Side-chain swaps in a minibinder for a bacterial short chain dehydrogenase

A single phenylalanine is the only aromatic residue at this site on the target, a bacterial short chain dehydrogenase. The site also includes a hydrophobic strand, a glycine-rich loop and several helical surfaces.

Target sequence: MDYRELFSLRDRTALVVGAGSGIGREAAAALAARGGGSIIGFSSIRASTVEAGQGVYAASKAGLVQLIRTAAAEFGPSRVRVNAIAPGVVEKPLTAQIKANPDWFRAYANKSALARWSQPEELAGAVVYLASDAASFVTGSVLTVDGGWTAIDGRFDPPA

Starting binder, 64 residues: MKKDFVVRAEDGADKEFMKRLAKGIKKILKEQGDPNADRVYFVDESIPEVDDFSEEPKGEKIKD

Predicted structure:
Amino acid sequence: MDYRELFSLRDRTALVVGAGSGIGREAAAALAARGGGSIIGFSSIRASTVEAGQGVYAASKAGLVQLIRTAAAEFGPSRVRVNAIAPGVVEKPLTAQIKANPDWFRAYANKSALARWSQPEELAGAVVYLASDAASFVTGSVLTVDGGWTAIDGRFDPPA
Amino acid sequence: MKKDFVVRAEDGADKEFMKRLAKGIKKILKEQGDPNADRVYFVDESIPEVDDFSEEPKGEKIKD
Repeated sequence: MDYRELFSLRDRTALVVGAGSGIGREAAAALAARGGGSIIGFSSIRASTVEAGQGVYAASKAGLVQLIRTAAAEFGPSRVRVNAIAPGVVEKPLTAQIKANPDWFRAYANKSALARWSQPEELAGAVVYLASDAASFVTGSVLTVDGGWTAIDGRFDPPA
Repeated sequence: MKKDFVVRAEDGADKEFMKRLAKGIKKILKEQGDPNADRVYFVDESIPEVDDFSEEPKGEKIKD
């Protein structure tokens, strides 16, 4: 077996969506008609963790996860896998206000185990994996790509 | 059979994040020599009910 072919997207169709409206019967039927495919929805660590003031955002990202799980159950028999990626903190124009506050920006960076923000391009490897045959038994799943943010308590550093 | 990698920024999605993501996907595929590197699309619209992944997806094909 050539393990590099497992990560190839040759002869694969993938649909990546940033909200829940792209996860539905019409998209799944189109992929099934092409011999199957992969739907990948972008959720957030806010689907499972929160900050004050983020209620609507957190609810929408948690809802996306349940849409992913529901679609996976419904479309799996049609050779359509449906998964979510839950990114941590990502540098992008929408986070410019946080970036303008160096202490806040650094605090968010230090919350993750990798002690930095990610770039949007850094999530691409997870998408390629979930779209590939390397993920052939992965459906209904949430892949966390957050630099360790949700793996740790993070409110207090323990003493050395 | 043509296969496509469609990155859709539907209503409510972070458009800039999704476009940069699409560029990252293309870069990985290109570095791997995967012919699908030329079939990565960014679509800036709500989900069309008639999107059947036709021969040429609606939207912008990602360039280097």

All structures and binding outcomes here are computed predictions, not laboratory measurements. Each round is compared with the working design, the best binder so far, and a swap carries forward only where stated.

Round 1. Is I25Q, in the binder's helix, predicted to enhance binding?

Result: No, predicted binding drops sharply. I25 rests against target A124 and V127, whereas the glutamine variant cannot be placed reliably on the target. A polar amide probably suits this hydrophobic patch poorly.

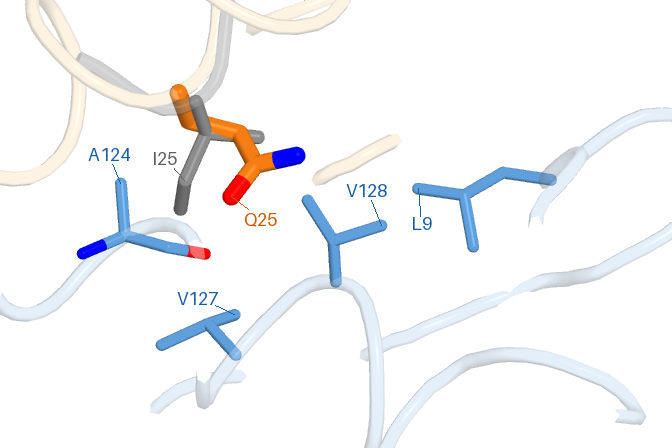
I25Q beside target L9, A124, V127 and V128, with the old side chain gray, the new one orange and target residues blue. In every panel, a dashed line is a polar contact in that particular model; the description keeps to bonds found in a majority of the models.

Round 2. Does E16Q, in the binder's helix, do anything to binding at all?

Result: Not really, it is predicted to be neutral. E16 lies against target P93, which glutamine only grazes. Neither the charge nor that close contact seems essential.

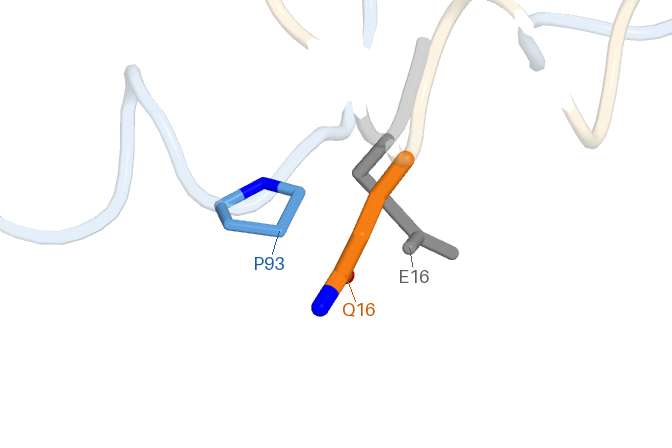
E16Q beside target P93.

Round 3. How does predicted affinity change with V6D, in the binder's strand?

Result: Predicted affinity falls. Aspartate keeps the backbone hydrogen bonds to target A14 and V16 but loses valine's packing against L15, and neighboring binder residues lose contacts too. Aspartate is charged and a poor strand former, so it likely fits badly along this nonpolar strand.

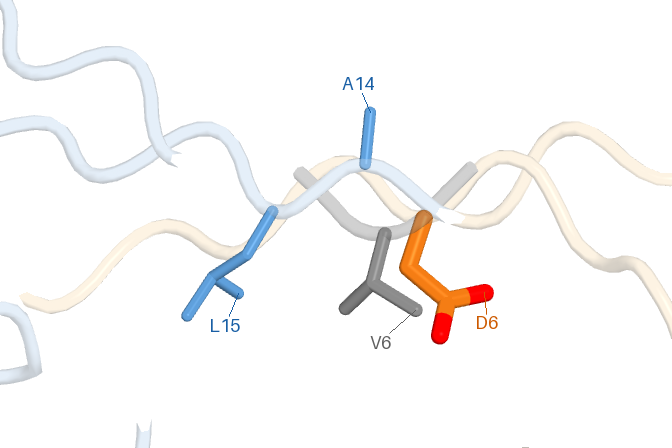
V6D beside target A14 and L15.

Round 4. Is the E16D variant going to bind the target worse?

Result: No, about equally in the model. The shorter acid still reaches target P93. Binder D4 loses its salt bridge to target R34, with no evident net cost.

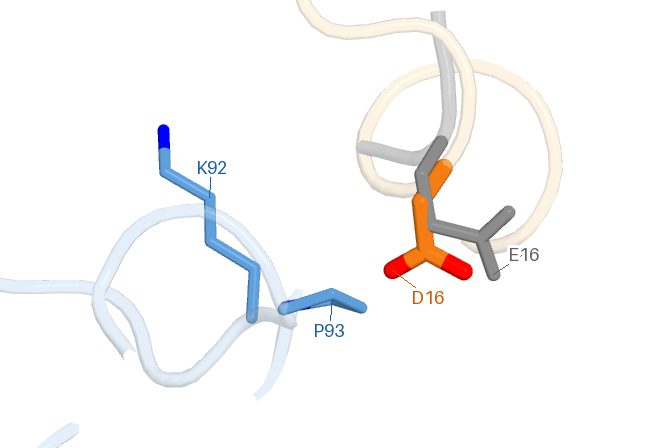
E16D beside target K92 and P93.

Round 5. In the model, do the helix swap F17Y and the loop swap E49P tighten or loosen the complex?

Result: Neither; predicted binding is about the same. Tyrosine keeps phenylalanine's contacts with target F42, V90, P120 and L123 and adds K92, suggesting that the pocket accepts either ring. Proline removes a negative charge near target E26 but makes no lasting contact.

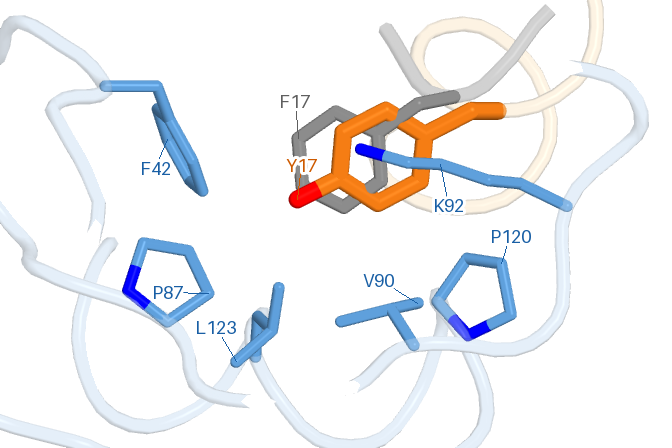
F17Y among target F42, V90, K92, P120 and L123.

Round 6. Is F17V tolerated without loss of affinity?

Result: No, predicted affinity is lost. Valine touches target V90 and P120 but no longer F42 or L123. The smaller side chain probably underfills the pocket in this design, even though binder M18 picks up contact with F42.

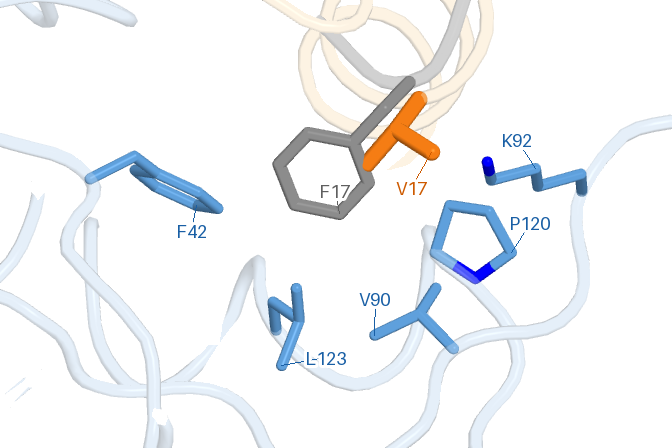
F17V among target F42, V90, P120 and L123.

Round 7. Is K2P, in the loop before the binder's strand, predicted to enhance binding?

Result: Yes, predicted binding improves, and K2P joins the working design. The backbone of K2 hydrogen-bonds to target R34, while proline has no steady partner in this model, so the contacts do not explain the gain. Proline may stiffen the approach to the strand.

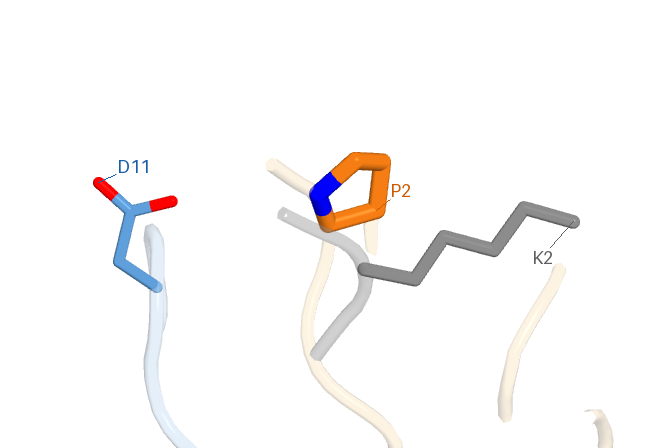
K2P near target D11, with the old binder overlaid on the new pose.

Round 8. Does the strand swap D4T, paired with F17V, do anything to binding?

Result: Not really, the pair is computed to be neutral. Threonine keeps the backbone bond to target A14 and adds packing against L9. Valine gives up target K92 and L123 but this time retains F42. Either feature might explain the difference from round 6, though the swaps cannot be separated.

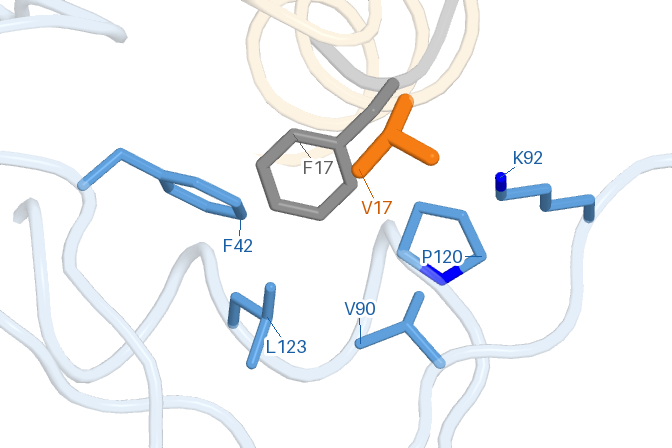
F17V among target F42, V90, K92, P120 and L123.

Round 9. What happens to predicted affinity with F17K and the loop swap F53Q?

Result: Predicted affinity falls steeply. In the target's pocket, lysine retains only V90 and P120. Glutamine loses the whole hold of F53 on target T13, A30, L31 and R34. Putting polar groups on two largely hydrophobic patches is the likely cause, with each swap's share unknown.

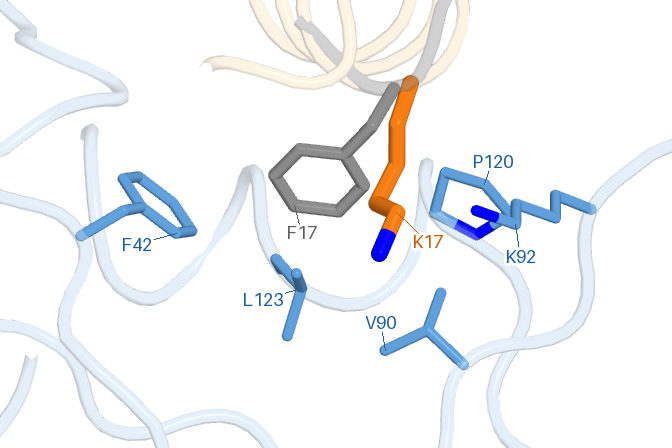
F17K among target F42, V90, P120 and L123.

Round 10. With V7M in the strand and E10V in the following loop, will the binder hold the target better or worse?

Result: Worse, by prediction. Methionine still contacts target V16. V10 gains a backbone bond to that same residue but loses glutamate's hydrogen bonds to the target backbone at G18, A19 and G22, which a nonpolar side chain cannot make. Strand pairing also frays at binder D4 and V6, and either swap could contribute.

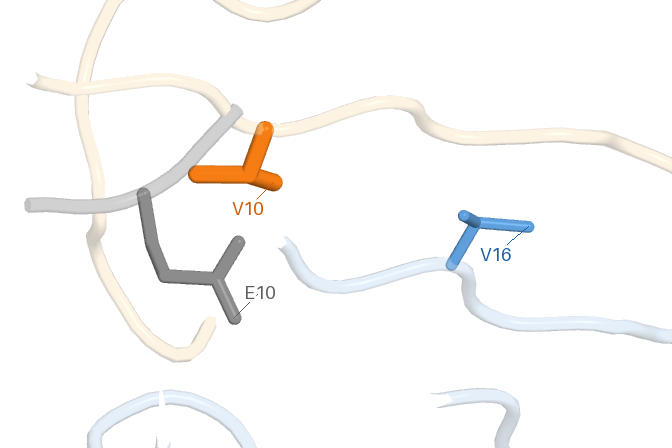
E10V near target V16, with the old binder overlaid on the new pose.

Round 11. Do the loop swaps A13L and D34N tighten or loosen the modelled complex?

Result: They loosen the modelled complex. Leucine touches target G18 as alanine does, but asparagine loses aspartate's hydrogen bond to the backbone of target L9. Binder M18 also loses contact with target V16, V17 and G18. Crowding by leucine, the missing bond, or both may be responsible.

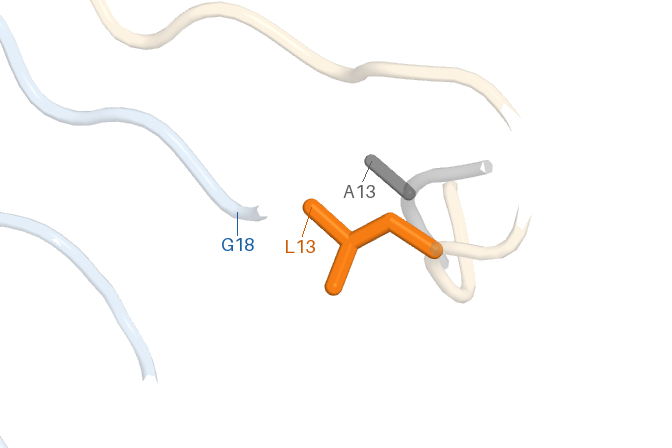
A13L beside target G18.

Round 12. Is A13N tolerated without loss of affinity?

Result: Yes, with predicted affinity about unchanged. Asparagine stays against target G18 and adds a hydrogen bond to its backbone. Meanwhile binder E10 trades its bonds to target G18 and A19 for one to S21, so gains and losses may cancel.

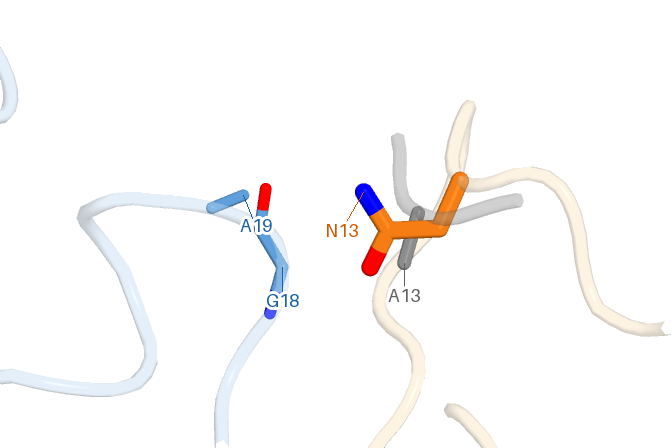
A13N beside target G18 and A19.

Round 13. Are D4W and E10D together predicted to enhance binding?

Result: Yes, predicted binding improves, and both enter the working design. Tryptophan preserves the backbone bond to target A14. Aspartate hydrogen-bonds to target S21, replacing glutamate's contacts with V17, G18, A19 and G22. A shorter acid may suit this loop, but the contacts offer no clear explanation, and neither swap can be credited alone.

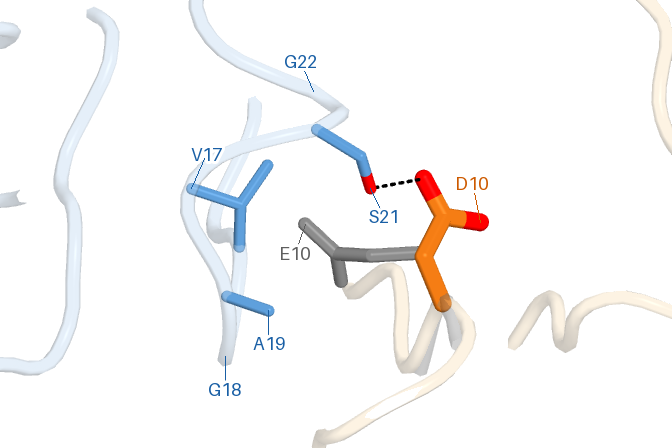
E10D beside target V17, G18, A19, S21 and G22.

Round 14. Does N36A, in a binder loop, do anything to binding at all?

Result: Yes, it strengthens predicted binding and is carried forward. Asparagine's hydrogen bond to the backbone of target L9 gives way to packing against that leucine, and binder D34 gains hydrogen bonds to target S8 and R10. The small methyl group plausibly lets the two loops settle together.

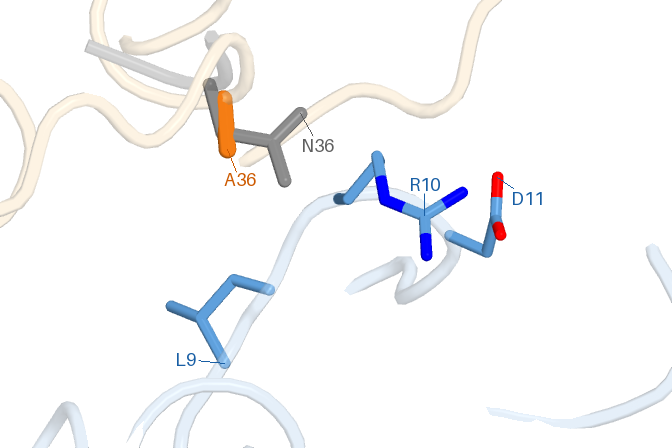
N36A beside target L9, R10 and D11.

Round 15. How does predicted affinity respond to the loop swaps V50P and D51T?

Result: Predicted affinity falls. V50 sits against target E26 and A27, which proline only brushes, while position 51 has little contact before or after. Lost packing or a loop reshaped by proline could explain this, though threonine may also play a part.

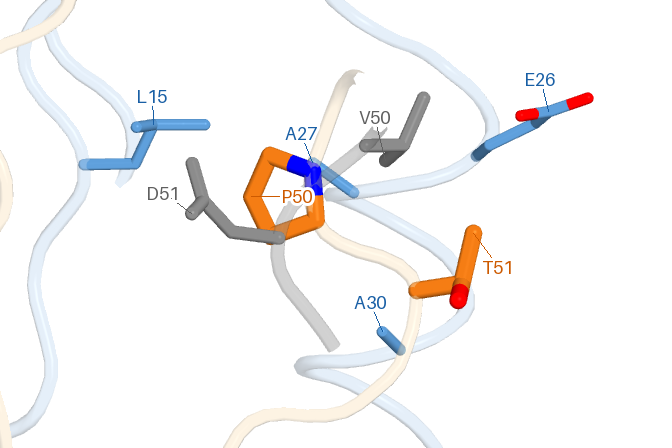
V50P and D51T near target L15, E26, A27 and A30.

Round 16. Will a variant with E16D and E49I bind the target better or worse?

Result: Worse, in the model. Aspartate keeps the contact with target P93. Isoleucine reaches target G22, E26 and A27, where glutamate has no stable contact, but binder V50 loses touch with E26. Since E16D alone is neutral in an earlier design, E49I is the likelier cause, perhaps by displacing its neighbor.

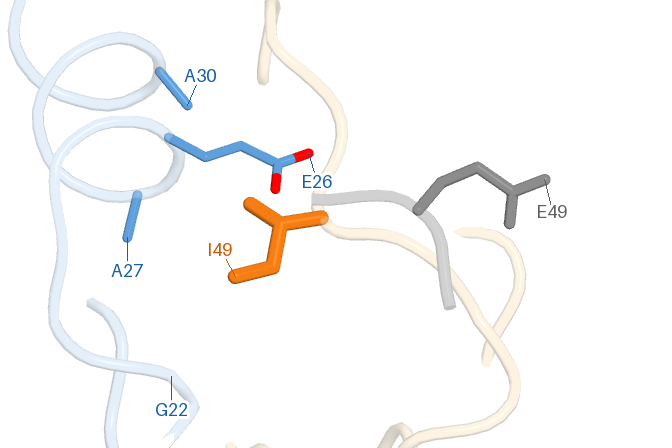
E49I near target G22, E26, A27 and A30, with the old binder overlaid on the new pose.

Round 17. In the model, does K3S, just before the binder's strand, tighten or loosen the complex?

Result: Neither; predicted binding holds steady. Serine still lies against target D11 and R12, and it hydrogen-bonds to the target backbone at R10 instead of R34. Lysine's length and charge appear dispensable.

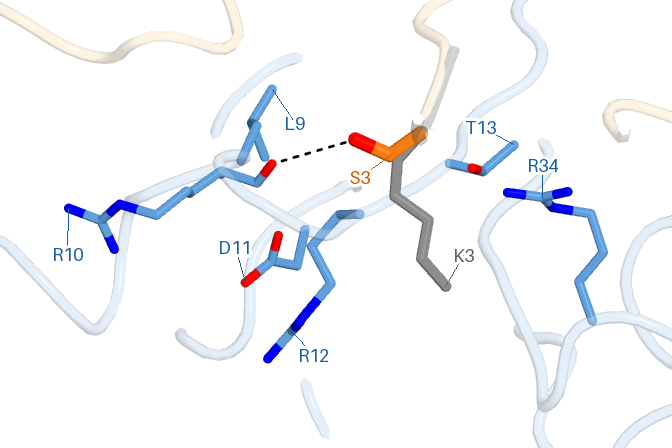
K3S near target R10, D11, R12 and R34.

The best design overall carries K2P, D4W, E10D and N36A, and is predicted to bind far better than the starting binder.

Final sequence: MPKWFVVRADDGADKEFMKRLAKGIKKILKEQGDPAADRVYFVDESIPEVDDFSEEPKGEKIKD

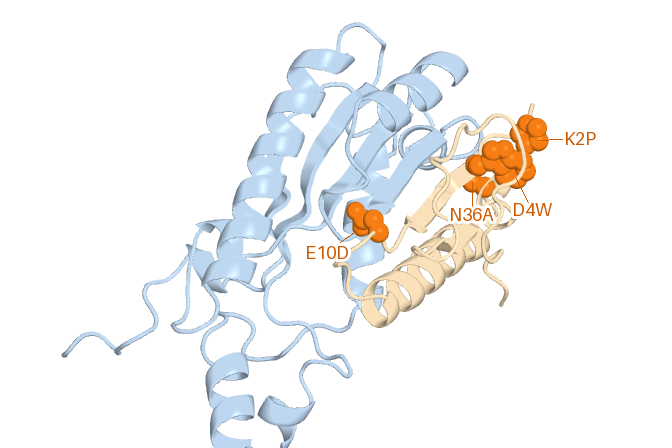
The final complex, with the target pale blue, the binder pale orange and side chains that differ from the start as orange spheres.

For this target, the predictions favor a binder strand, positions 4 to 8, that pairs with the target backbone at A14, V16 and G18 and presents hydrophobic F5, V6 and V7. On the binder's helix, they favor an aromatic ring at 17 for the pocket around target F42, with nonpolar L21, I25 and I28 covering the surface around target A124. Binder V50 and F53 cover the target helix running from E26 to R34.

Around that core, the predictions favor proline at binder position 2 and alanine at 36, against target L9. Acidic side chains meet the target's loops: in the final model, binder D34 bonds to target S8 through R10, and D10, which arrives together with W4, bonds to target G18, A19, S21 and G22. Binder positions 3, 13 and 16 accept some polar alternatives. The models argue against polar replacements at 6 and 25 and, on the less certain evidence of paired swaps, against stripping the rings from 17 and 53, removing the acids at 10 and 34, or disturbing the packing of V50.